# Designing a minibinder for a polyphosphate kinase-2-related protein

The target is a polyphosphate kinase-2-related domain-containing protein from Gammaproteobacteria.

Target sequence: MHLCVEFRGIKLLKYYLDISKEEQIKRLADRKHDPLKQWKISPIDSVAVKQWKAYSDARDAMLTRTHTAIAPWHIVRTDNKHLGRLNLMRDILRRLHYAGKKDKNVRPDLNIVFEFTPDCIPHQRLS

Starting binder: MILTYNEAIELMLKFIKEDPDEFYNEPLPEGAPPKRYTVKLKARYDGKITVFTLIAERNADPNTITIKIEEREEQ

All structures and binding effects described here were computed, not measured.

## Round 1: N25E

The predicted interaction between the target and the N25E variant suffered badly. In the binder's second helix, N25 had packed against target K81 and hydrogen-bonded through its backbone to target R27. Glutamate might seem suited to those basic neighbors, but the variant found no reliable pose to explain the loss.

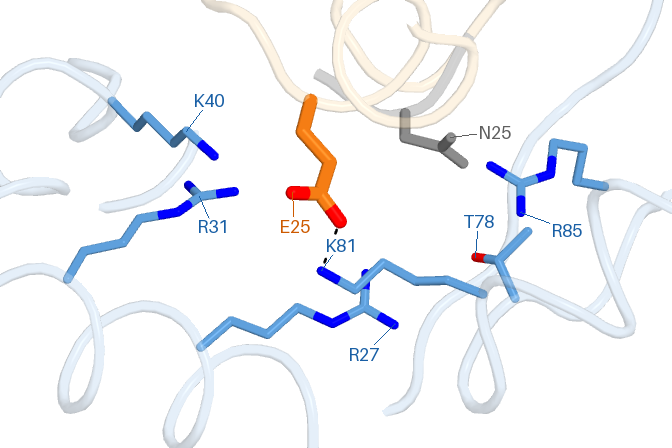
N25E near target R27, K81 and R85, with the old side chain gray, the new one orange and target residues blue. Only one of the repeated predictions is pictured each time, with dashes for its possible hydrogen bonds; some don't hold up in repeat predictions, and the text doesn't count them.

## Round 2: N25E/N59H/I65L

Compared with the parent sequence, N25E/N59H/I65L produced looser predicted binding. This time E25 formed salt bridges with target R31 and K81, while position 59 stayed out of contact. In the binder's third strand, L65 kept its backbone bond to target Y15 but lost isoleucine's packing on target Y15 and L17.

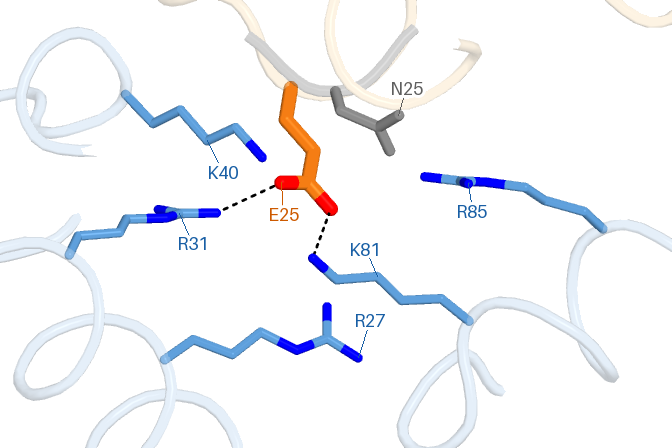
N25E beside target R27, R31 and K81, with the old binder laid onto the new pose.

## Round 3: Y24E

With Y24E, the binder was predicted to hold the target more loosely. Tyrosine had rested on target R85 and L88, whereas glutamate paired with target K40 and K81. Binder D21 also lost its salt bridge to target R85. The new charge pairs apparently could not repay what was given up.

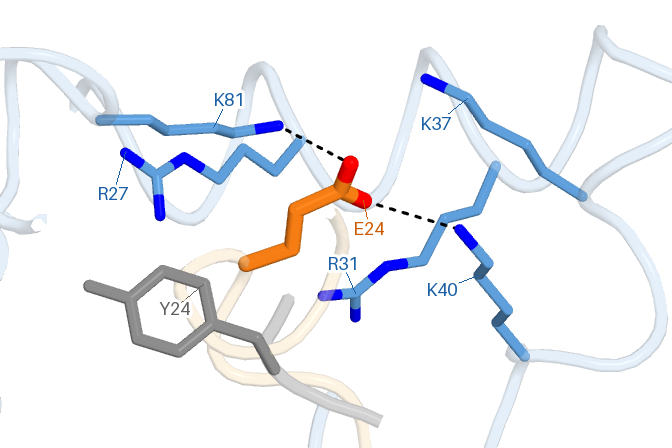
Y24E with target R31, K40 and K81, the old binder overlaid on the new pose.

## Round 4: D21E/P62E/E71G

As a variant of the parent sequence, D21E/P62E/E71G was predicted to be about equally effective. E21 lost the salt bridge to target R85, E62 kept target M62 but let go of target Y16, and G71 gave up backbone bonds to target R8 and G9. These contacts looked dispensable, at least in combination. The starting design remained the parent.

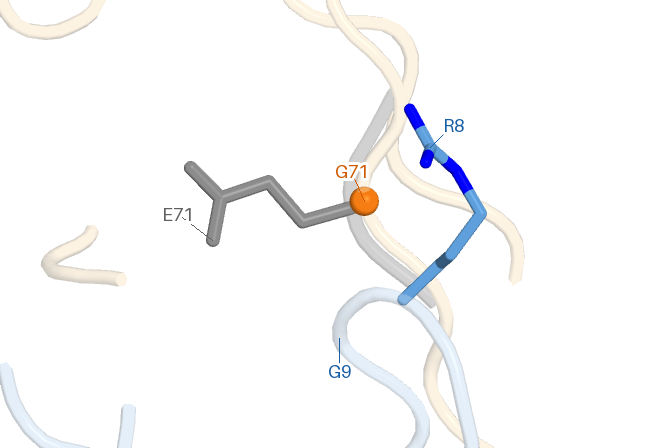
E71G next to target R8 and G9.

## Round 5: M12V/F15A/R72K

The modelled interaction with M12V/F15A/R72K was essentially unaffected, and the mutations were not kept. In the first helix, V12 still packed on target I92 and L93 and added M89, suggesting that a smaller hydrophobic residue could serve this patch. Position 15 had no steady contact either way, and K72 lost arginine's packing on target F7.

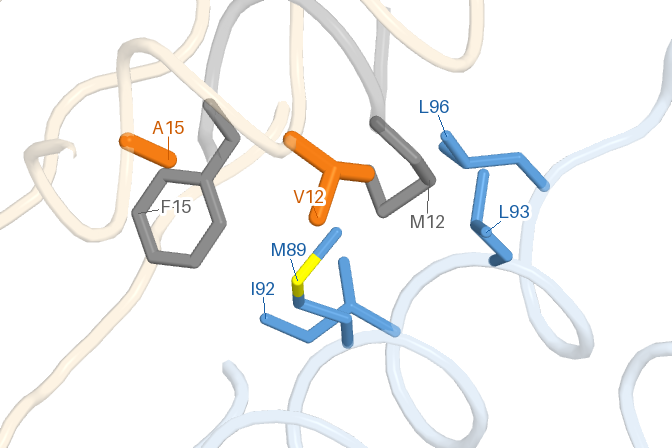
M12V and F15A near target M89, I92 and L93.

## Round 6: N63L

N63L gave looser predicted binding than the parent sequence. In the loop before the third strand, N63 had held target L17 by packing, a backbone-to-backbone hydrogen bond and a second bond from its side chain. Leucine kept only the backbone bond. Its lack of an amide to engage the target's backbone was a likely cause.

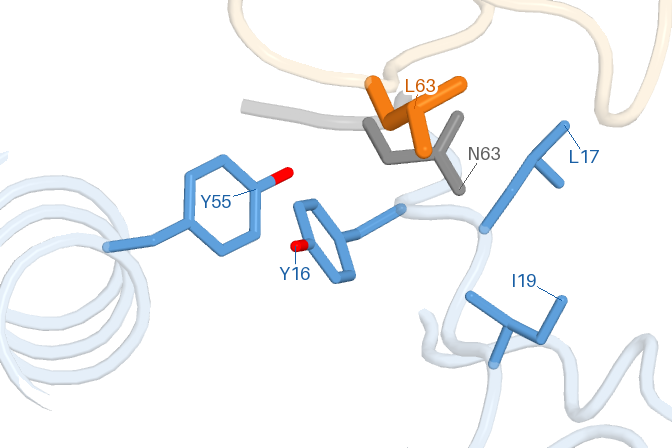
N63L beside target Y16 and L17.

## Round 7: Y24F/I65L/T66I

The Y24F/I65L/T66I binder was predicted to grip the target more tightly, and became the parent sequence. I66 kept threonine's contact with target K14 and added W73, a good partner for a nonpolar side chain. L65 retained its backbone bond to target Y15 and packing on L17, while F24 only grazed target L17 and R85. Binder Q75 also gained hydrogen bonds to target C4 and E6. No single mutation could be credited.

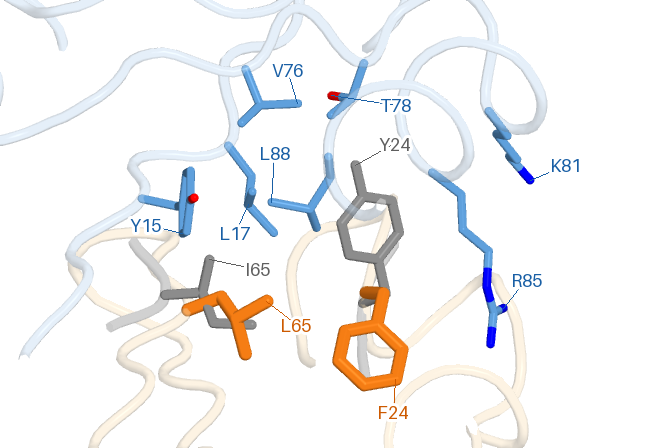
I65L and Y24F among target Y15, L17, R85 and L88.

## Round 8: F24N

F24N was computed to be about as effective a binder as its parent, which stayed in place. Both side chains touched the target only lightly, so the ring may have contributed little in this pose. Binder D21 and N25 lost contacts, while binder D61 and N63 gained packing on target M62 and Y16, respectively.

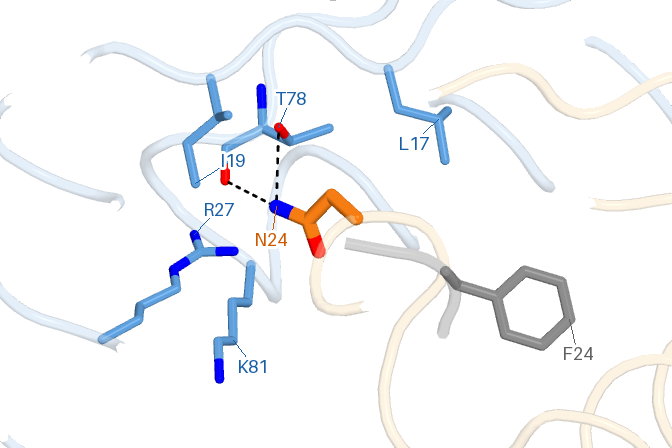
F24N near target L17, R27 and K81, with the old binder superimposed on the new pose.

## Round 9: K17Q/F24D/N63L

The predicted interaction with K17Q/F24D/N63L suffered, and the pose shifted. Q17 brushed target R85 and M89, and D24 formed salt bridges with target R27 and K81. As with glutamate at 24, binder D21 lost its bridge to target R85. L63 again lacked the side-chain bond to target L17, so two mutations were plausible culprits.

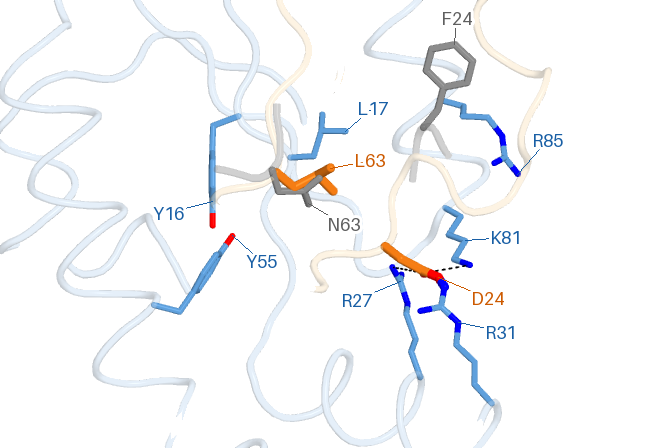
N63L and F24D with target L17, R27 and K81.

## Round 10: E18D/P27L/I67M

Relative to the parent sequence, E18D/P27L/I67M loosened modelled binding and moved the pose. In the third strand, M67 kept its backbone bond to target L13 and packing on I92, but leaned on target L13 instead of Y15. D18 grazed target R85, and L27 had no steady contact. Binder E26 lost its salt bridge to target R31, though no one change clearly explained the result.

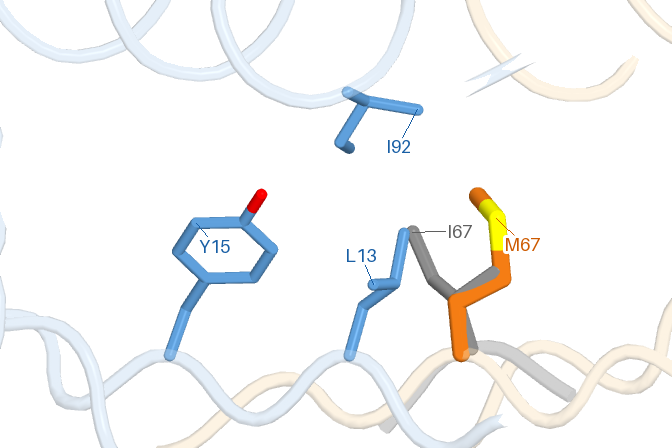
I67M among target L13, Y15 and I92.

## Round 11: D19E/L65F/E74D

Carrying D19E/L65F/E74D, the binder was expected to bind much like its parent, which was retained. In a shifted pose, F65 kept the backbone bond to target Y15 and packed on target Y15 and L88 rather than L17, so a ring seemed tolerable there. E19 lost a backbone hydrogen bond to target R85, and D74 made no steady contact.

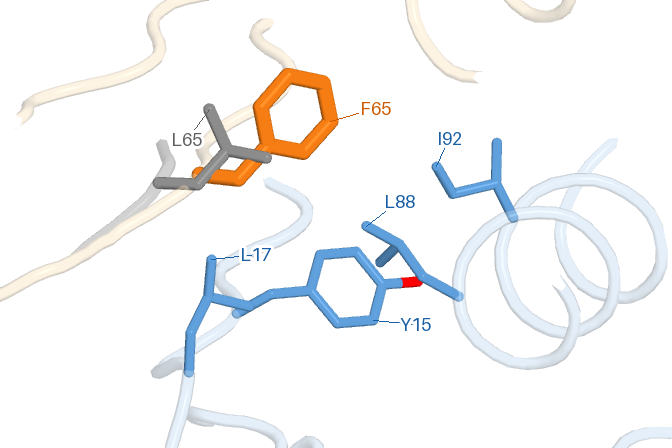
L65F with target Y15, L17 and L88.

## Round 12: I9Y

As a variant of the parent sequence, I9Y was a weaker predicted binder. Tyrosine packed on target L93, which isoleucine had scarcely reached. But the pose shifted, and binder N25, E30 and R58 lost contacts with target R27, I44 and L17, respectively. Extra bulk on the first helix may have cost more elsewhere than it gained locally.

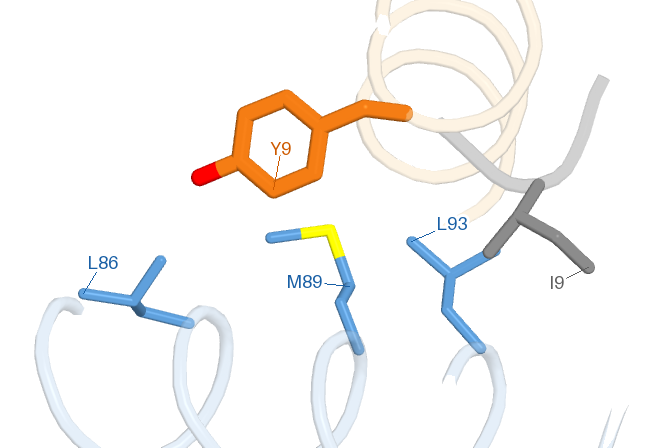
I9Y near target M89 and L93, with the old binder laid onto the new pose.

## Round 13: D19V

The computed interaction with D19V benefited, and this variant became the parent sequence. Aspartate, in the loop between the helices, had made a backbone hydrogen bond to target R85, yet valine made no steady contact. The effect was probably indirect: binder I2, M12 and D21 gained packing on target Y98, L96 and R85, respectively, although some packing on target L17 and M62 was lost.

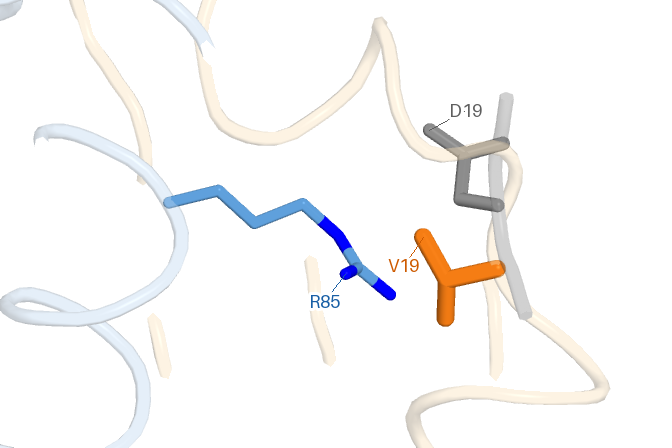
D19V beside target R85.

## Round 14: F24N/N63F/L65R

F24N/N63F/L65R produced far looser predicted binding, in a different pose. F24 had by now settled on target R85, L88 and M89, and N24 lost that packing. F63 left target L17 for Q24, A48 and W52. R65 switched its backbone bond from target Y15 to L17 and sat near the like charges of target R27 and R31. The disrupted strand pairing probably contributed.

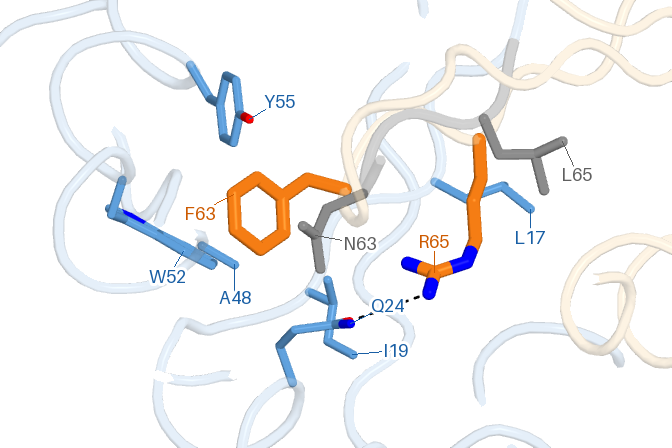
N63F and L65R with target L17, Q24, A48 and W52, the old binder overlaid on the new pose.

## Round 15: E26T/N63L/E73D

With E26T/N63L/E73D, the binder was modelled to hold the target more loosely. T26 gave up salt bridges to target R31, K40 and K81, and L63 lost hydrogen bonds to target Y55 and the L17 backbone, keeping only its backbone pairing. D73 gained a salt bridge to target R8, apparently too little to compensate.

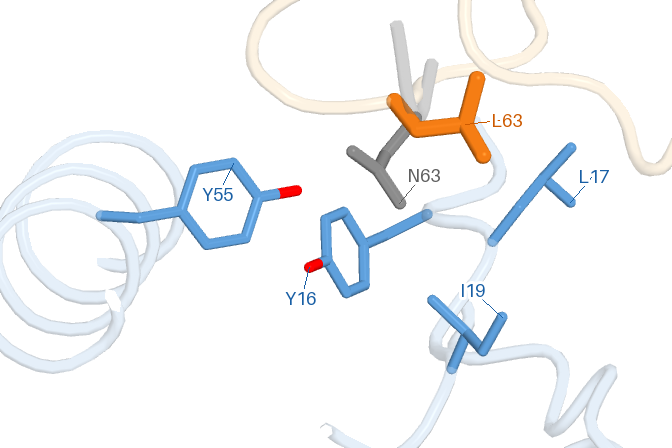
N63L near target Y16, L17 and Y55.

## Round 16: I2N/P62V/Q75N

I2N/P62V/Q75N was a stronger predicted binder and became the parent sequence. Proline at 62 had no steady contact by this stage, whereas valine packed on target Y16, R59 and M62, a site suited to a compact nonpolar group. N2 surrendered packing on target H97, Y98 and A99, and position 75 stayed out of contact. V62 was the likeliest contributor, but was never tested alone.

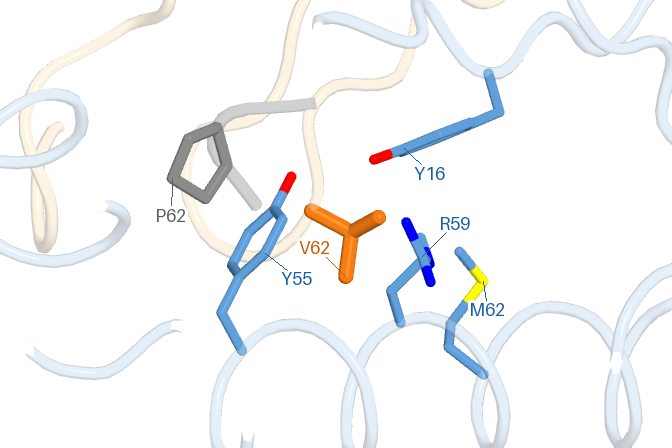
P62V against target Y16, R59 and M62, with the old binder superimposed on the new pose.

## Round 17: M1I/F15Y/P27R

The predicted interaction with M1I/F15Y/P27R suffered. I1 lost methionine's packing on target I10, and Y15 lost phenylalanine's on target M89. R27 left target I19 to bond with target Q24, W52 and S56, but came close to positively charged target R59. The pose shifted, and binder L3 lost its backbone bonds to target H97 and A99.

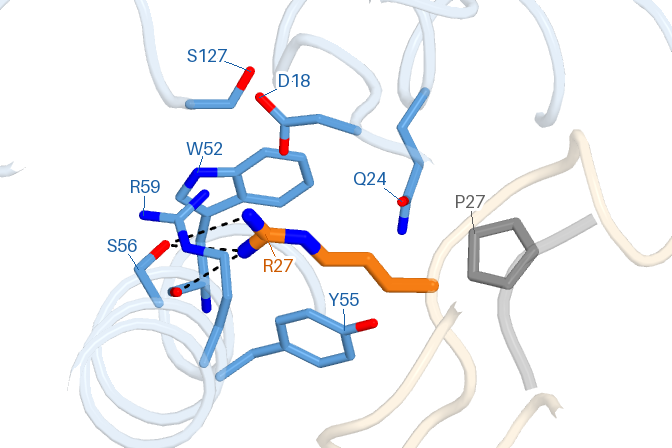
P27R with target Q24, W52, S56 and R59, the old binder laid onto the new pose.

## The final design

The best design came from round 16 and carried I2N/D19V/Y24F/P62V/I65L/T66I/Q75N. It had a confidently modelled interface and was predicted to bind far better than the start.

Final binder: MNLTYNEAIELMLKFIKEVPDEFFNEPLPEGAPPKRYTVKLKARYDGKITVFTLIAERNADVNTLIIKIEEREEN

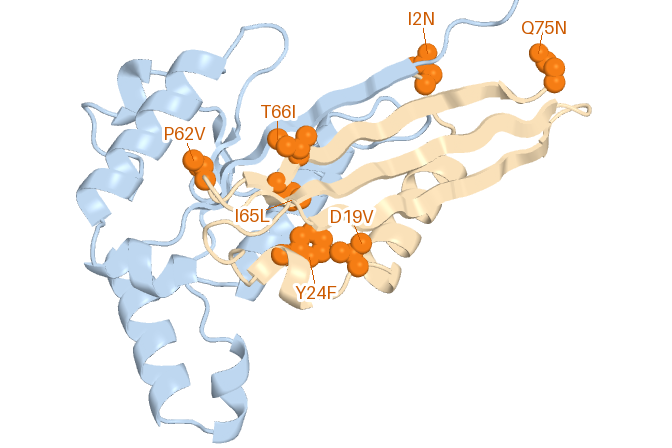
The final complex, with the target pale blue, the binder pale orange and side chains that differ from the start as orange spheres.

## What this target wants

The predictions favor a binder that pairs with the target's strand, with binder positions 63, 65, 67, 69 and 71 bonding to the backbone of target L17, Y15, L13, K11 and G9. Position 63 preferred asparagine, whose amide adds a bond to target L17. Nonpolar residues suited 62 and 65 through 67, with V62 on target Y16 and M62, and I66 on target K14 and W73.

On the helical side, the models favor hydrophobic residues at binder 12, 15 and 16 against target M89, I92 and L93, with binder Y5 and A8 on target Y98 and L3 bonded to the neighboring backbone. Binder F24 covers target R85, L88 and M89, although asparagine was tolerated there in one background. Acidic binder D21 and E26 meet target R85 and the R31/K81 pair, while position 19 did better as valine than aspartate.

The predictions argue against acids at binder 24 or 25, even when they form salt bridges, against tyrosine at 9, and against replacing N63 with a hydrophobic residue. Arginine at 27 or 65 also looks risky near the target's own arginines, though both were tested only in combinations.